# Nanobody design against a Nitrososphaerota response regulatory domain

A lone phenylalanine is the only aromatic residue in this largely helical site, where leucines lie among mostly acidic neighbours. The target is a response regulatory domain-containing protein from Nitrososphaerota, and the binder is a nanobody. All structures and binding outcomes here come from computation, with nothing measured in the laboratory.

Target sequence: MTTVVIVDDEIALIELFSDLFKLENIDVVGVGYDGNQAVELCSKHNPDYLLLDLSMPEFDGFYALEKLQNSTTKIIVTTGLVEENILNQLDQFPILSIQNKPVNFDEVLKVMTPI

Starting nanobody: QVQLQESGGGLVQAGGSLRLSCAVSGIDFSDNDFYWYRQAPGKQRELVAIIFSSGRPKYADSAKGRFTISRDNTKNTVYLQMDNLKPEDTAVYYCNAVHGRYRYWGQGTQVTVSS

Here is the predicted structure of the unmutated complex.
Amino acid sequence: MTTVVIVDDEIALIELFSDLFKLENIDVVGVGYDGNQAVELCSKHNPDYLLLDLSMPEFDGFYALEKLQNSTTKIIVTTGLVEENILNQLDQFPILSIQNKPVNFDEVLKVMTPI
Amino acid sequence: QVQLQESGGGLVQAGGSLRLSCAVSGIDFSDNDFYWYRQAPGKQRELVAIIFSSGRPKYADSAKGRFTISRDNTKNTVYLQMDNLKPEDTAVYYCNAVHGRYRYWGQGTQVTVSS
């Protein structure tokens, strides 16, 4: 069963994604609100995927990306930040996909189910 | 301002049908996904169906085979066709969208299925 951790500082978006993943029989094994929790939850659960918001207070998505560089977890970044500088910074990390907000969930599912 | 207005609820006998409508304004309808939720007395609100911006539908197990979600981009309206209704389908049905950082809800429409 495919497993995912969701990390975003917006509780309403976490709730929506959890509902949507449940319909797809994707197991949400943890939810978190900052980049430090993303690191902790991935260490604890070793999920197949991490859905990671880039812009969060204190410990942002870049913090999590740096700490998770050697993880086997496949990282899907969500961001409202589409500036060239941000995209260039993201190229340094092993990111499966970058999804612009507002997130198209159908596109997230396609990335998570490549067959 | 984003607004969602449900209609089409009512009292129906078991085995009957209803068609719910959700009129949407204040967002670019064709670019958004839409969701039907329901809340039965004493229960948590639950996702029933999704209609993606692509036109692809998804259903909760309780709705599969009986409910059909659809959209009309020319009328900015989302529909939920409910067939073979059962008493356990009795609930307030809510239309939902996400735009920007917020979830938007309609006021709901009551569906009551008598045995």

Numbering is sequential along each chain rather than by an antibody scheme. Initially, the binder's Tyr35, Leu47, Ile50 and Val98 cover the target's Leu16, Leu20 and Leu23, while binder Phe52 meets target Phe105 and Asp106. Each round changes the binder and is compared with the template, the best design so far.

## Round 1: Tyr35→Trp/Arg56→Lys

With Tyr35→Trp/Arg56→Lys, predicted binding is much stronger. In CDR1, tyrosine rests on the target's Leu16 and Leu20, and the larger tryptophan also reaches target Phe105. In CDR2, lysine forms a salt bridge with target Asp106, which arginine only grazes. Binder Arg101 also gains a bridge to target Asp9. Hydrophobic coverage and charge pairing could both contribute, and both changes enter the template.

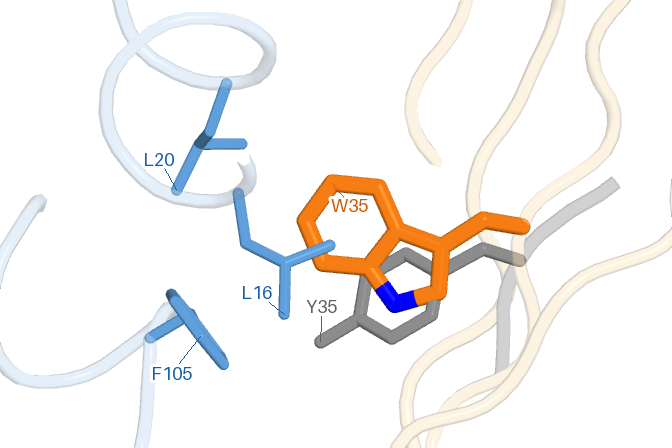
Tyr35→Trp near target Leu16, Leu20 and Phe105, with the old side chain gray, the new one orange and target residues blue. In every panel, a dashed line is a polar contact in that particular model; the description keeps to bonds found in a majority of the models.

## Round 2: Lys58→Arg

Lys58→Arg is predicted to be neutral. This CDR2 position keeps its salt bridge to target Glu24 and adds one to Asp106, but loses contact with target Leu109. Either positive side chain appears to suit these acids, and the template retains lysine.

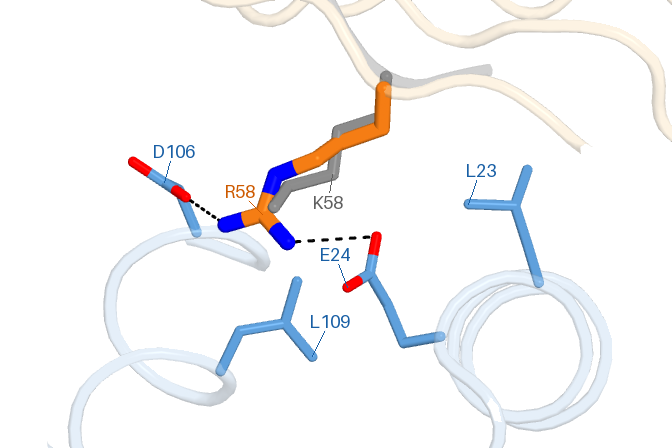
Lys58→Arg with target Leu23, Glu24, Asp106 and Leu109.

## Round 3: Asp33→Phe/Ile50→Asp

The Asp33→Phe/Ile50→Asp variant ranks far lower and is discarded. In the template, Asp33 of CDR1 brushes target Phe105, and Ile50 of CDR2 lightly meets target Leu20 and Leu23. The variant cannot be placed reliably on the target. A carboxylate beside leucines is plausibly costly, although the added ring may also interfere.

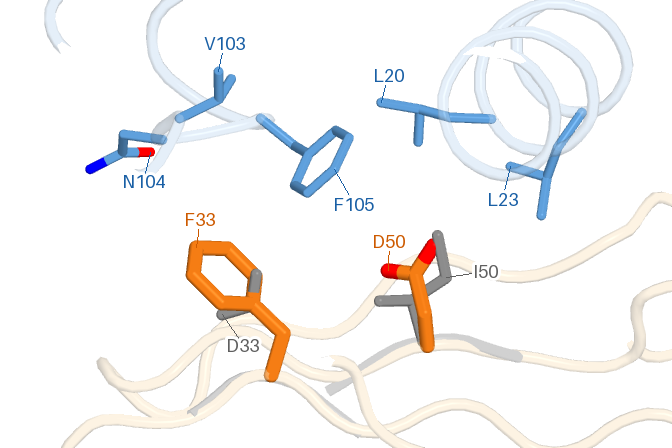
Asp33→Phe/Ile50→Asp laid onto the template's pose, near target Leu20, Leu23 and Phe105.

## Round 4: Phe52→Trp/Asn96→Tyr

Phe52→Trp/Asn96→Tyr is expected to give a much weaker binder. The template's Phe52, in CDR2, lies against target Asp106, while Asn96 of CDR3 just reaches target Leu16. Both replacements are bulkier, so crowding is possible, but the resulting pose is too uncertain to tell. Neither is kept.

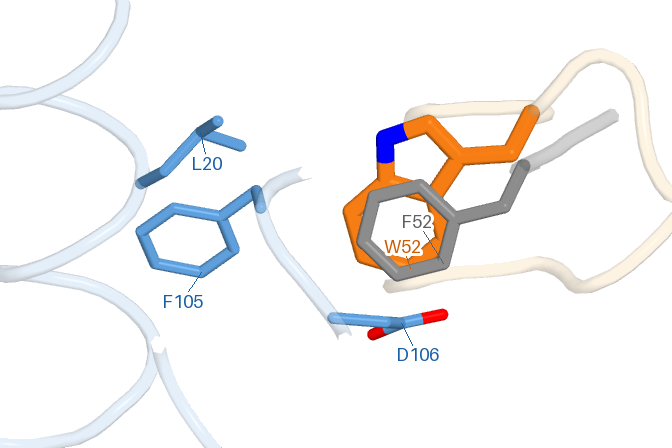
Phe52→Trp with target Leu20, Phe105 and Asp106.

## Round 5: Arg103→Asp

Computed binding goes down sharply with Arg103→Asp. The CDR3 arginine lies along the target's Ala12 and Leu16 and forms salt bridges with its Glu15 and Asp19. Aspartate preserves only the Ala12 contact. It probably lacks the reach to cover the leucine and brings negative charge to an already acidic helix. Arginine stays.

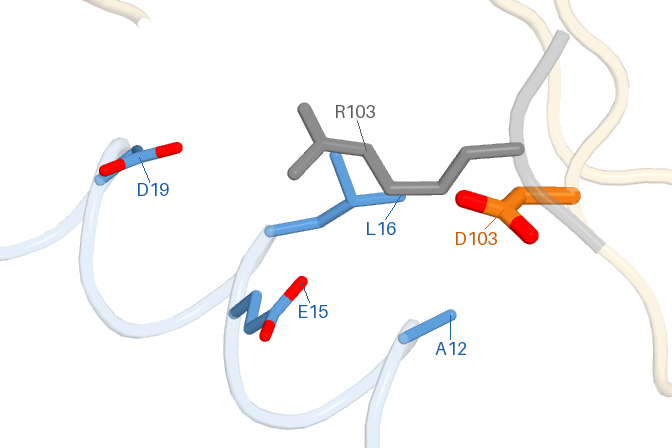
Arg103→Asp with target Ala12, Glu15, Leu16 and Asp19.

## Round 6: Arg101→Lys

Arg101→Lys leaves predicted binding essentially unchanged. In CDR3, arginine bridges to target Asp9 and Glu10, whereas lysine touches Glu10 without either salt bridge. These particular bridges therefore seem to add little, at least while the positive charge remains. The template keeps arginine.

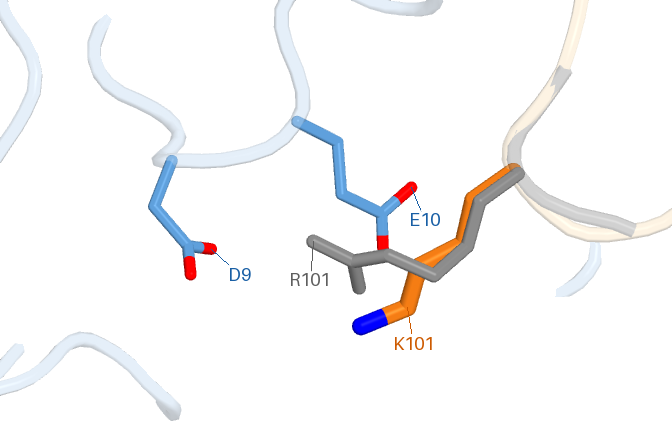
Arg101→Lys with target Asp9 and Glu10.

## Round 7: Phe52→Val/Tyr59→Glu

The combination Phe52→Val/Tyr59→Glu is predicted to be strongly deleterious. The binder shifts: valine meets target Leu16 instead of Asp106, and binder Trp35 leaves target Leu20 and Phe105. CDR2 position 59 only skims target Leu23 before and after. Either losing the ring at 52 or adding an acid could unsettle the fit, and both changes are dropped.

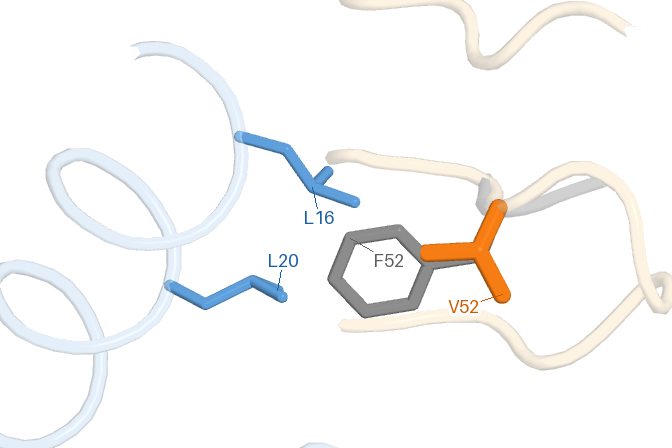
Phe52→Val with target Leu16 and Leu20, the old binder laid onto the new pose.

## Round 8: Trp35→Tyr/Arg103→Phe

Predicted binding is far weaker for Trp35→Tyr/Arg103→Phe, and no dependable pose emerges. The pair shrinks the ring that spans target Leu16, Leu20 and Phe105, and removes the charge that pairs with target Glu15 and Asp19. Their separate costs are unknown, and the template stands.

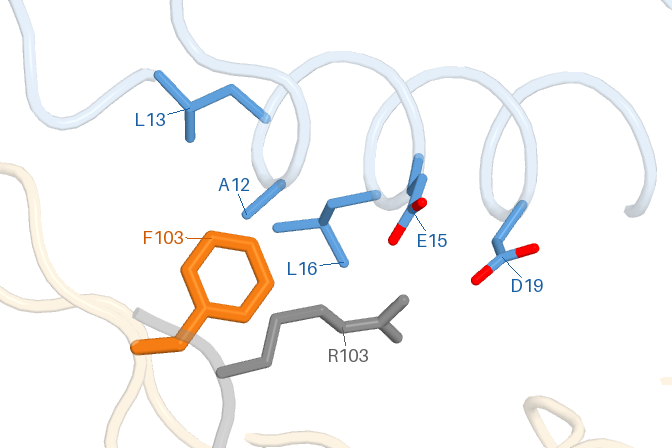
Arg103→Phe with target Ala12, Leu13, Glu15, Leu16 and Asp19.

## Round 9: Lys58→Asn/Asn96→His

Lys58→Asn/Asn96→His ranks well below the template and is set aside. Its binding geometry is unresolved. A short, neutral asparagine cannot reproduce lysine's salt bridge to target Glu24, but histidine may also fit poorly where Asn96 grazes target Leu16.

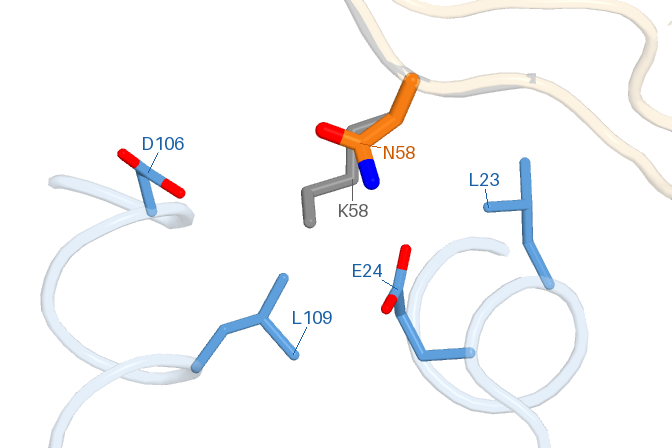
Lys58→Asn laid onto the template's pose, near target Leu23, Glu24, Asp106 and Leu109.

## Round 10: Phe34→Val/Gly100→Asp

Phe34→Val/Gly100→Asp is predicted to be beneficial. Neither position, in CDR1 and CDR3 respectively, makes lasting contact with the target before or after, although binder Lys56 now also rests against target Asp106. The contacts do not explain the gain, which might reflect altered loop shape. The pair joins the template.

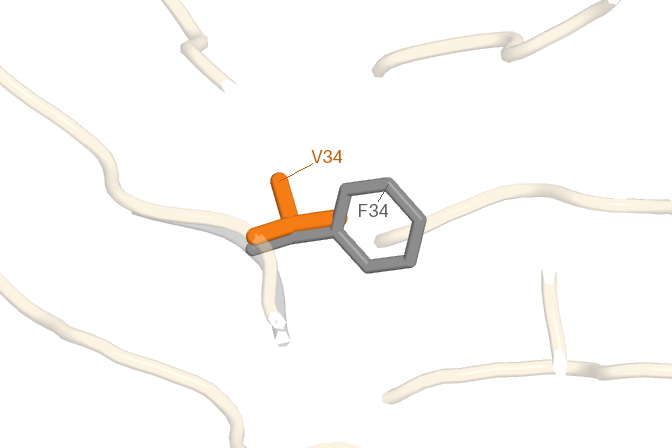
Phe34→Val, with no target residue close enough to be drawn.

## Round 11: Tyr59→Arg/Val98→Thr

Computed binding holds about level with Tyr59→Arg/Val98→Thr. Position 59 remains marginal to target Leu23. In CDR3, threonine touches target Leu16 just as the similarly shaped valine does. The preserved contacts are consistent with the neutral result, and neither change is adopted.

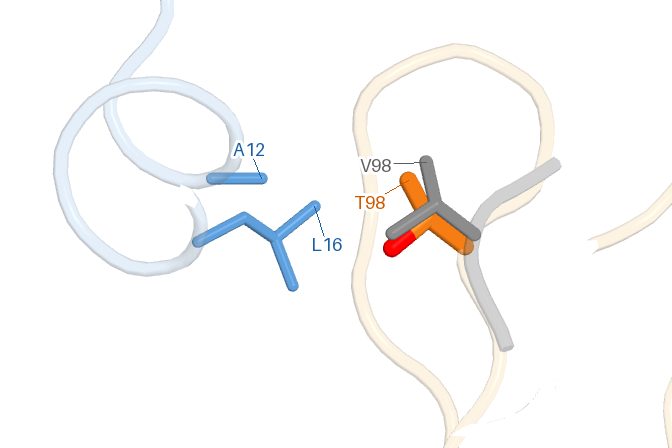
Val98→Thr with target Ala12 and Leu16.

## Round 12: Phe52→His/Arg101→Val

The Phe52→His/Arg101→Val design is expected to be a far weaker binder and is not kept. Its position on the target is uncertain. A smaller, polar ring replaces the one now lying against target Phe105 and Asp106, while valine removes the positive charge beside target Asp9 and Glu10. Either could be responsible.

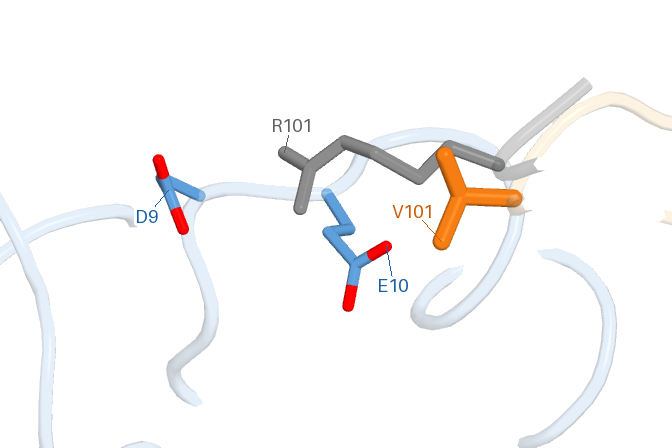
Arg101→Val laid onto the template's pose, near target Asp9 and Glu10.

## Round 13: Asn32→Tyr/Trp35→Tyr

With Asn32→Tyr/Trp35→Tyr, computed binding goes down steeply. CDR1 position 32 stays clear of the target, while Tyr35 retains target Leu16 but loses Leu20 and Phe105. Binder Arg103 also leaves target Ala12. Reduced hydrophobic coverage is a plausible cause, though an indirect effect of Tyr32 cannot be excluded. Both changes are rejected.

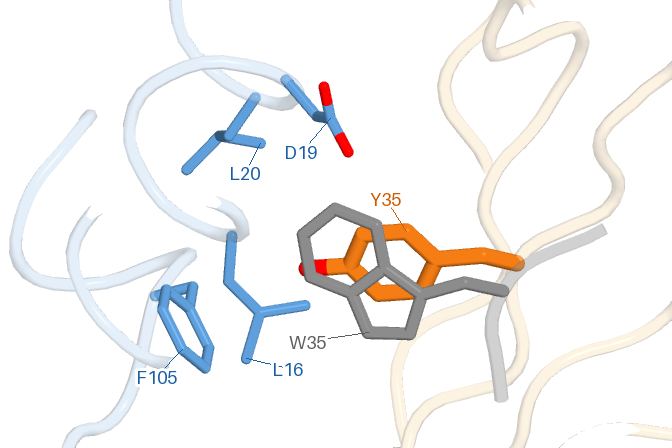
Trp35→Tyr with target Leu16, Asp19, Leu20 and Phe105.

## Round 14: Lys56→Ser

The predicted effect of Lys56→Ser is neutral. Serine gives up the salt bridge to target Asp106 and makes only a glancing contact there. The bridge thus appears dispensable, perhaps because pairing the charges scarcely repays the cost of displacing water. Lysine remains in the template.

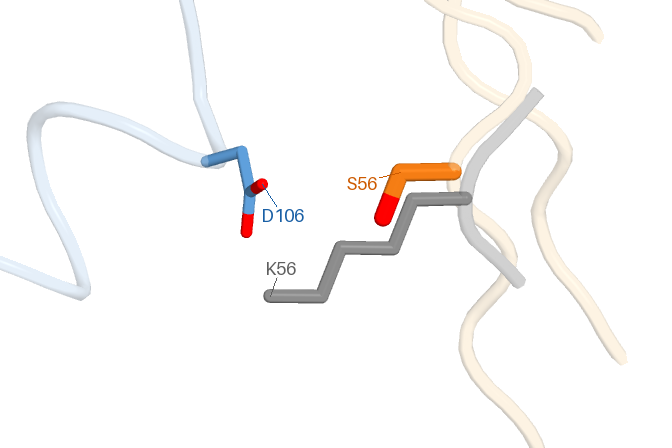
Lys56→Ser with target Asp106.

## Round 15: Val98→Tyr

Val98→Tyr ranks higher and becomes the template. Valine reaches only target Leu16, whereas tyrosine also covers the target's Glu10, Ala12 and Leu13 and hydrogen-bonds to Glu10. A ring with a polar tip seems well matched to this nonpolar patch with an acidic edge. The gain comes although binder Phe52 loses target Phe105 and binder Arg101 loses target Asp9.

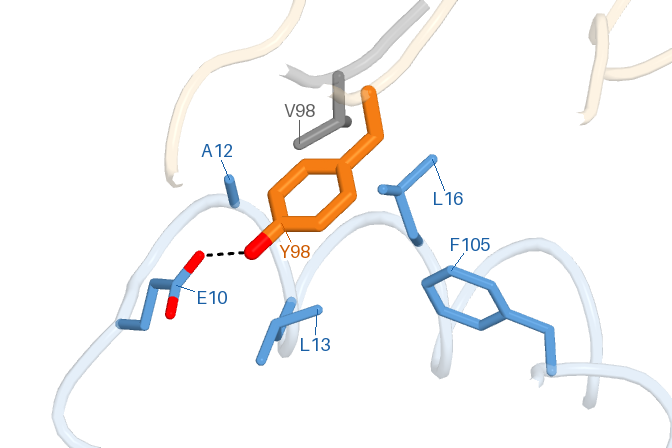
Val98→Tyr with target Glu10, Ala12, Leu13, Leu16 and Phe105.

## Round 16: Lys56→Gln

Lys56→Gln makes no appreciable difference to predicted binding. In this template, lysine pairs with target Asp106 but also sits near the like-charged target Lys110. Glutamine removes both the bridge and the repulsion. As with serine, the position appears tolerant, and lysine is retained.

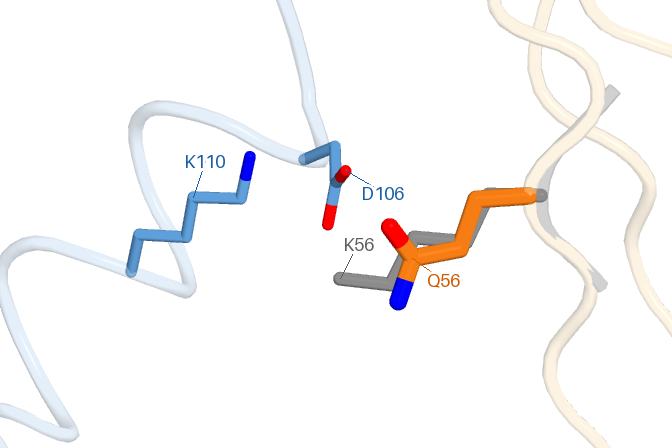
Lys56→Gln with target Asp106 and Lys110.

## Round 17: Phe52→Ile

Phe52→Ile is predicted to be highly deleterious. Phenylalanine lies against target Asp106, whereas isoleucine makes no persistent contact. Nearby, binder Lys58 stops resting on target Glu24 and gains a bridge to Asp106. This single change suggests that hydrophobicity alone is insufficient and that the ring's shape and reach matter. Phenylalanine stays.

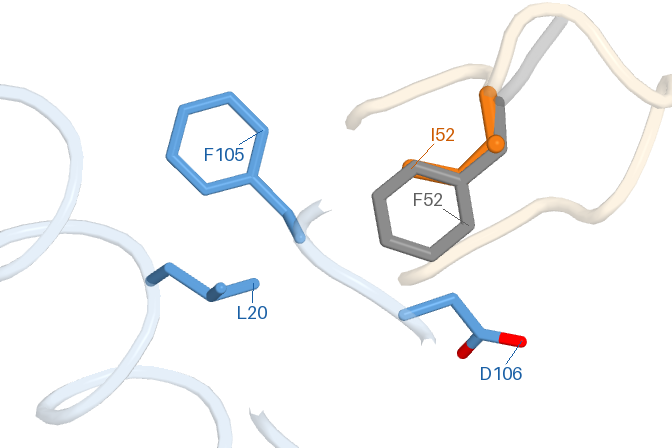
Phe52→Ile with target Leu20, Phe105 and Asp106.

## Round 18: Lys58→Tyr/Tyr98→Thr

For Lys58→Tyr/Tyr98→Thr, predicted binding is much weaker. The binder moves, and neither new residue engages the target. Position 58 loses its bridge to target Glu24, and position 98 loses target Glu10, Ala12, Leu13 and Leu16. Giving up both anchors probably explains the shift, but their shares cannot be separated. The pair is discarded.

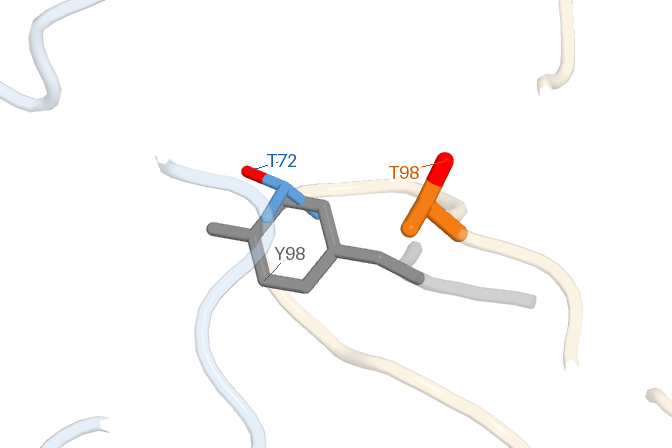
Tyr98→Thr with target Thr72, the old binder laid onto the new pose.

## What the target wants from a binder

The best design is the round 15 template, carrying Phe34→Val/Tyr35→Trp/Arg56→Lys/Val98→Tyr/Gly100→Asp. It ranks far higher than the start, and its interface is modelled with confidence.

Final nanobody: QVQLQESGGGLVQAGGSLRLSCAVSGIDFSDNDVWWYRQAPGKQRELVAIIFSSGKPKYADSAKGRFTISRDNTKNTVYLQMDNLKPEDTAVYYCNAYHDRYRYWGQGTQVTVSS

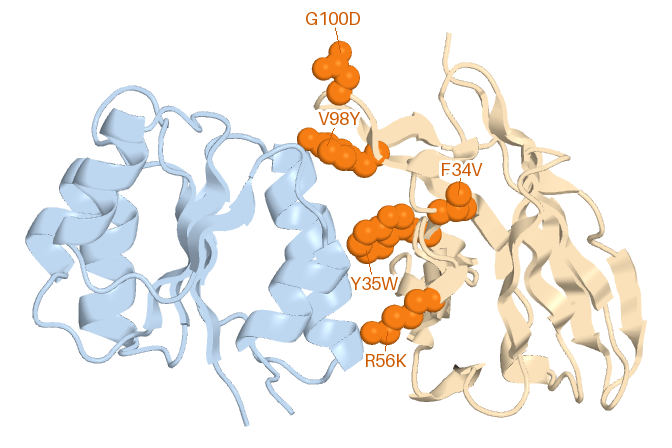
The whole final complex, with the target pale blue, the binder pale orange and side chains that differ from the start as orange spheres.

The predictions favor aromatic side chains of the right shape across the site. Binder Tyr98 covers the target's Ala12, Leu13 and Leu16 while hydrogen-bonding to Glu10. Binder Phe52, beside target Asp106, outranks every replacement tried, although only isoleucine is tested alone. Binder Trp35 spans target Leu16, Leu20 and Phe105, but its support comes entirely from paired changes. The framework's Tyr37 and Leu47, never varied, meet target Asp19, with Leu47 also reaching Leu23.

Around this core, the predictions favor long, positive side chains facing the target's acids, most clearly binder Arg103 against target Glu15 and Asp19. Lysine or arginine serves at binder position 58, facing target Glu24, and at 101, facing target Glu10. Binder position 56 accepts lysine, serine or glutamine, so a visible salt bridge need not improve predicted binding. Binder Val34 and Asp100 are favored as a pair, for unclear reasons.

The clearest changes to avoid are an acid at binder position 103 and isoleucine at 52. Paired changes also suggest caution about shrinking the ring at 35, removing the charge at 58 or 101, placing an acid at 50, or enlarging residue 96.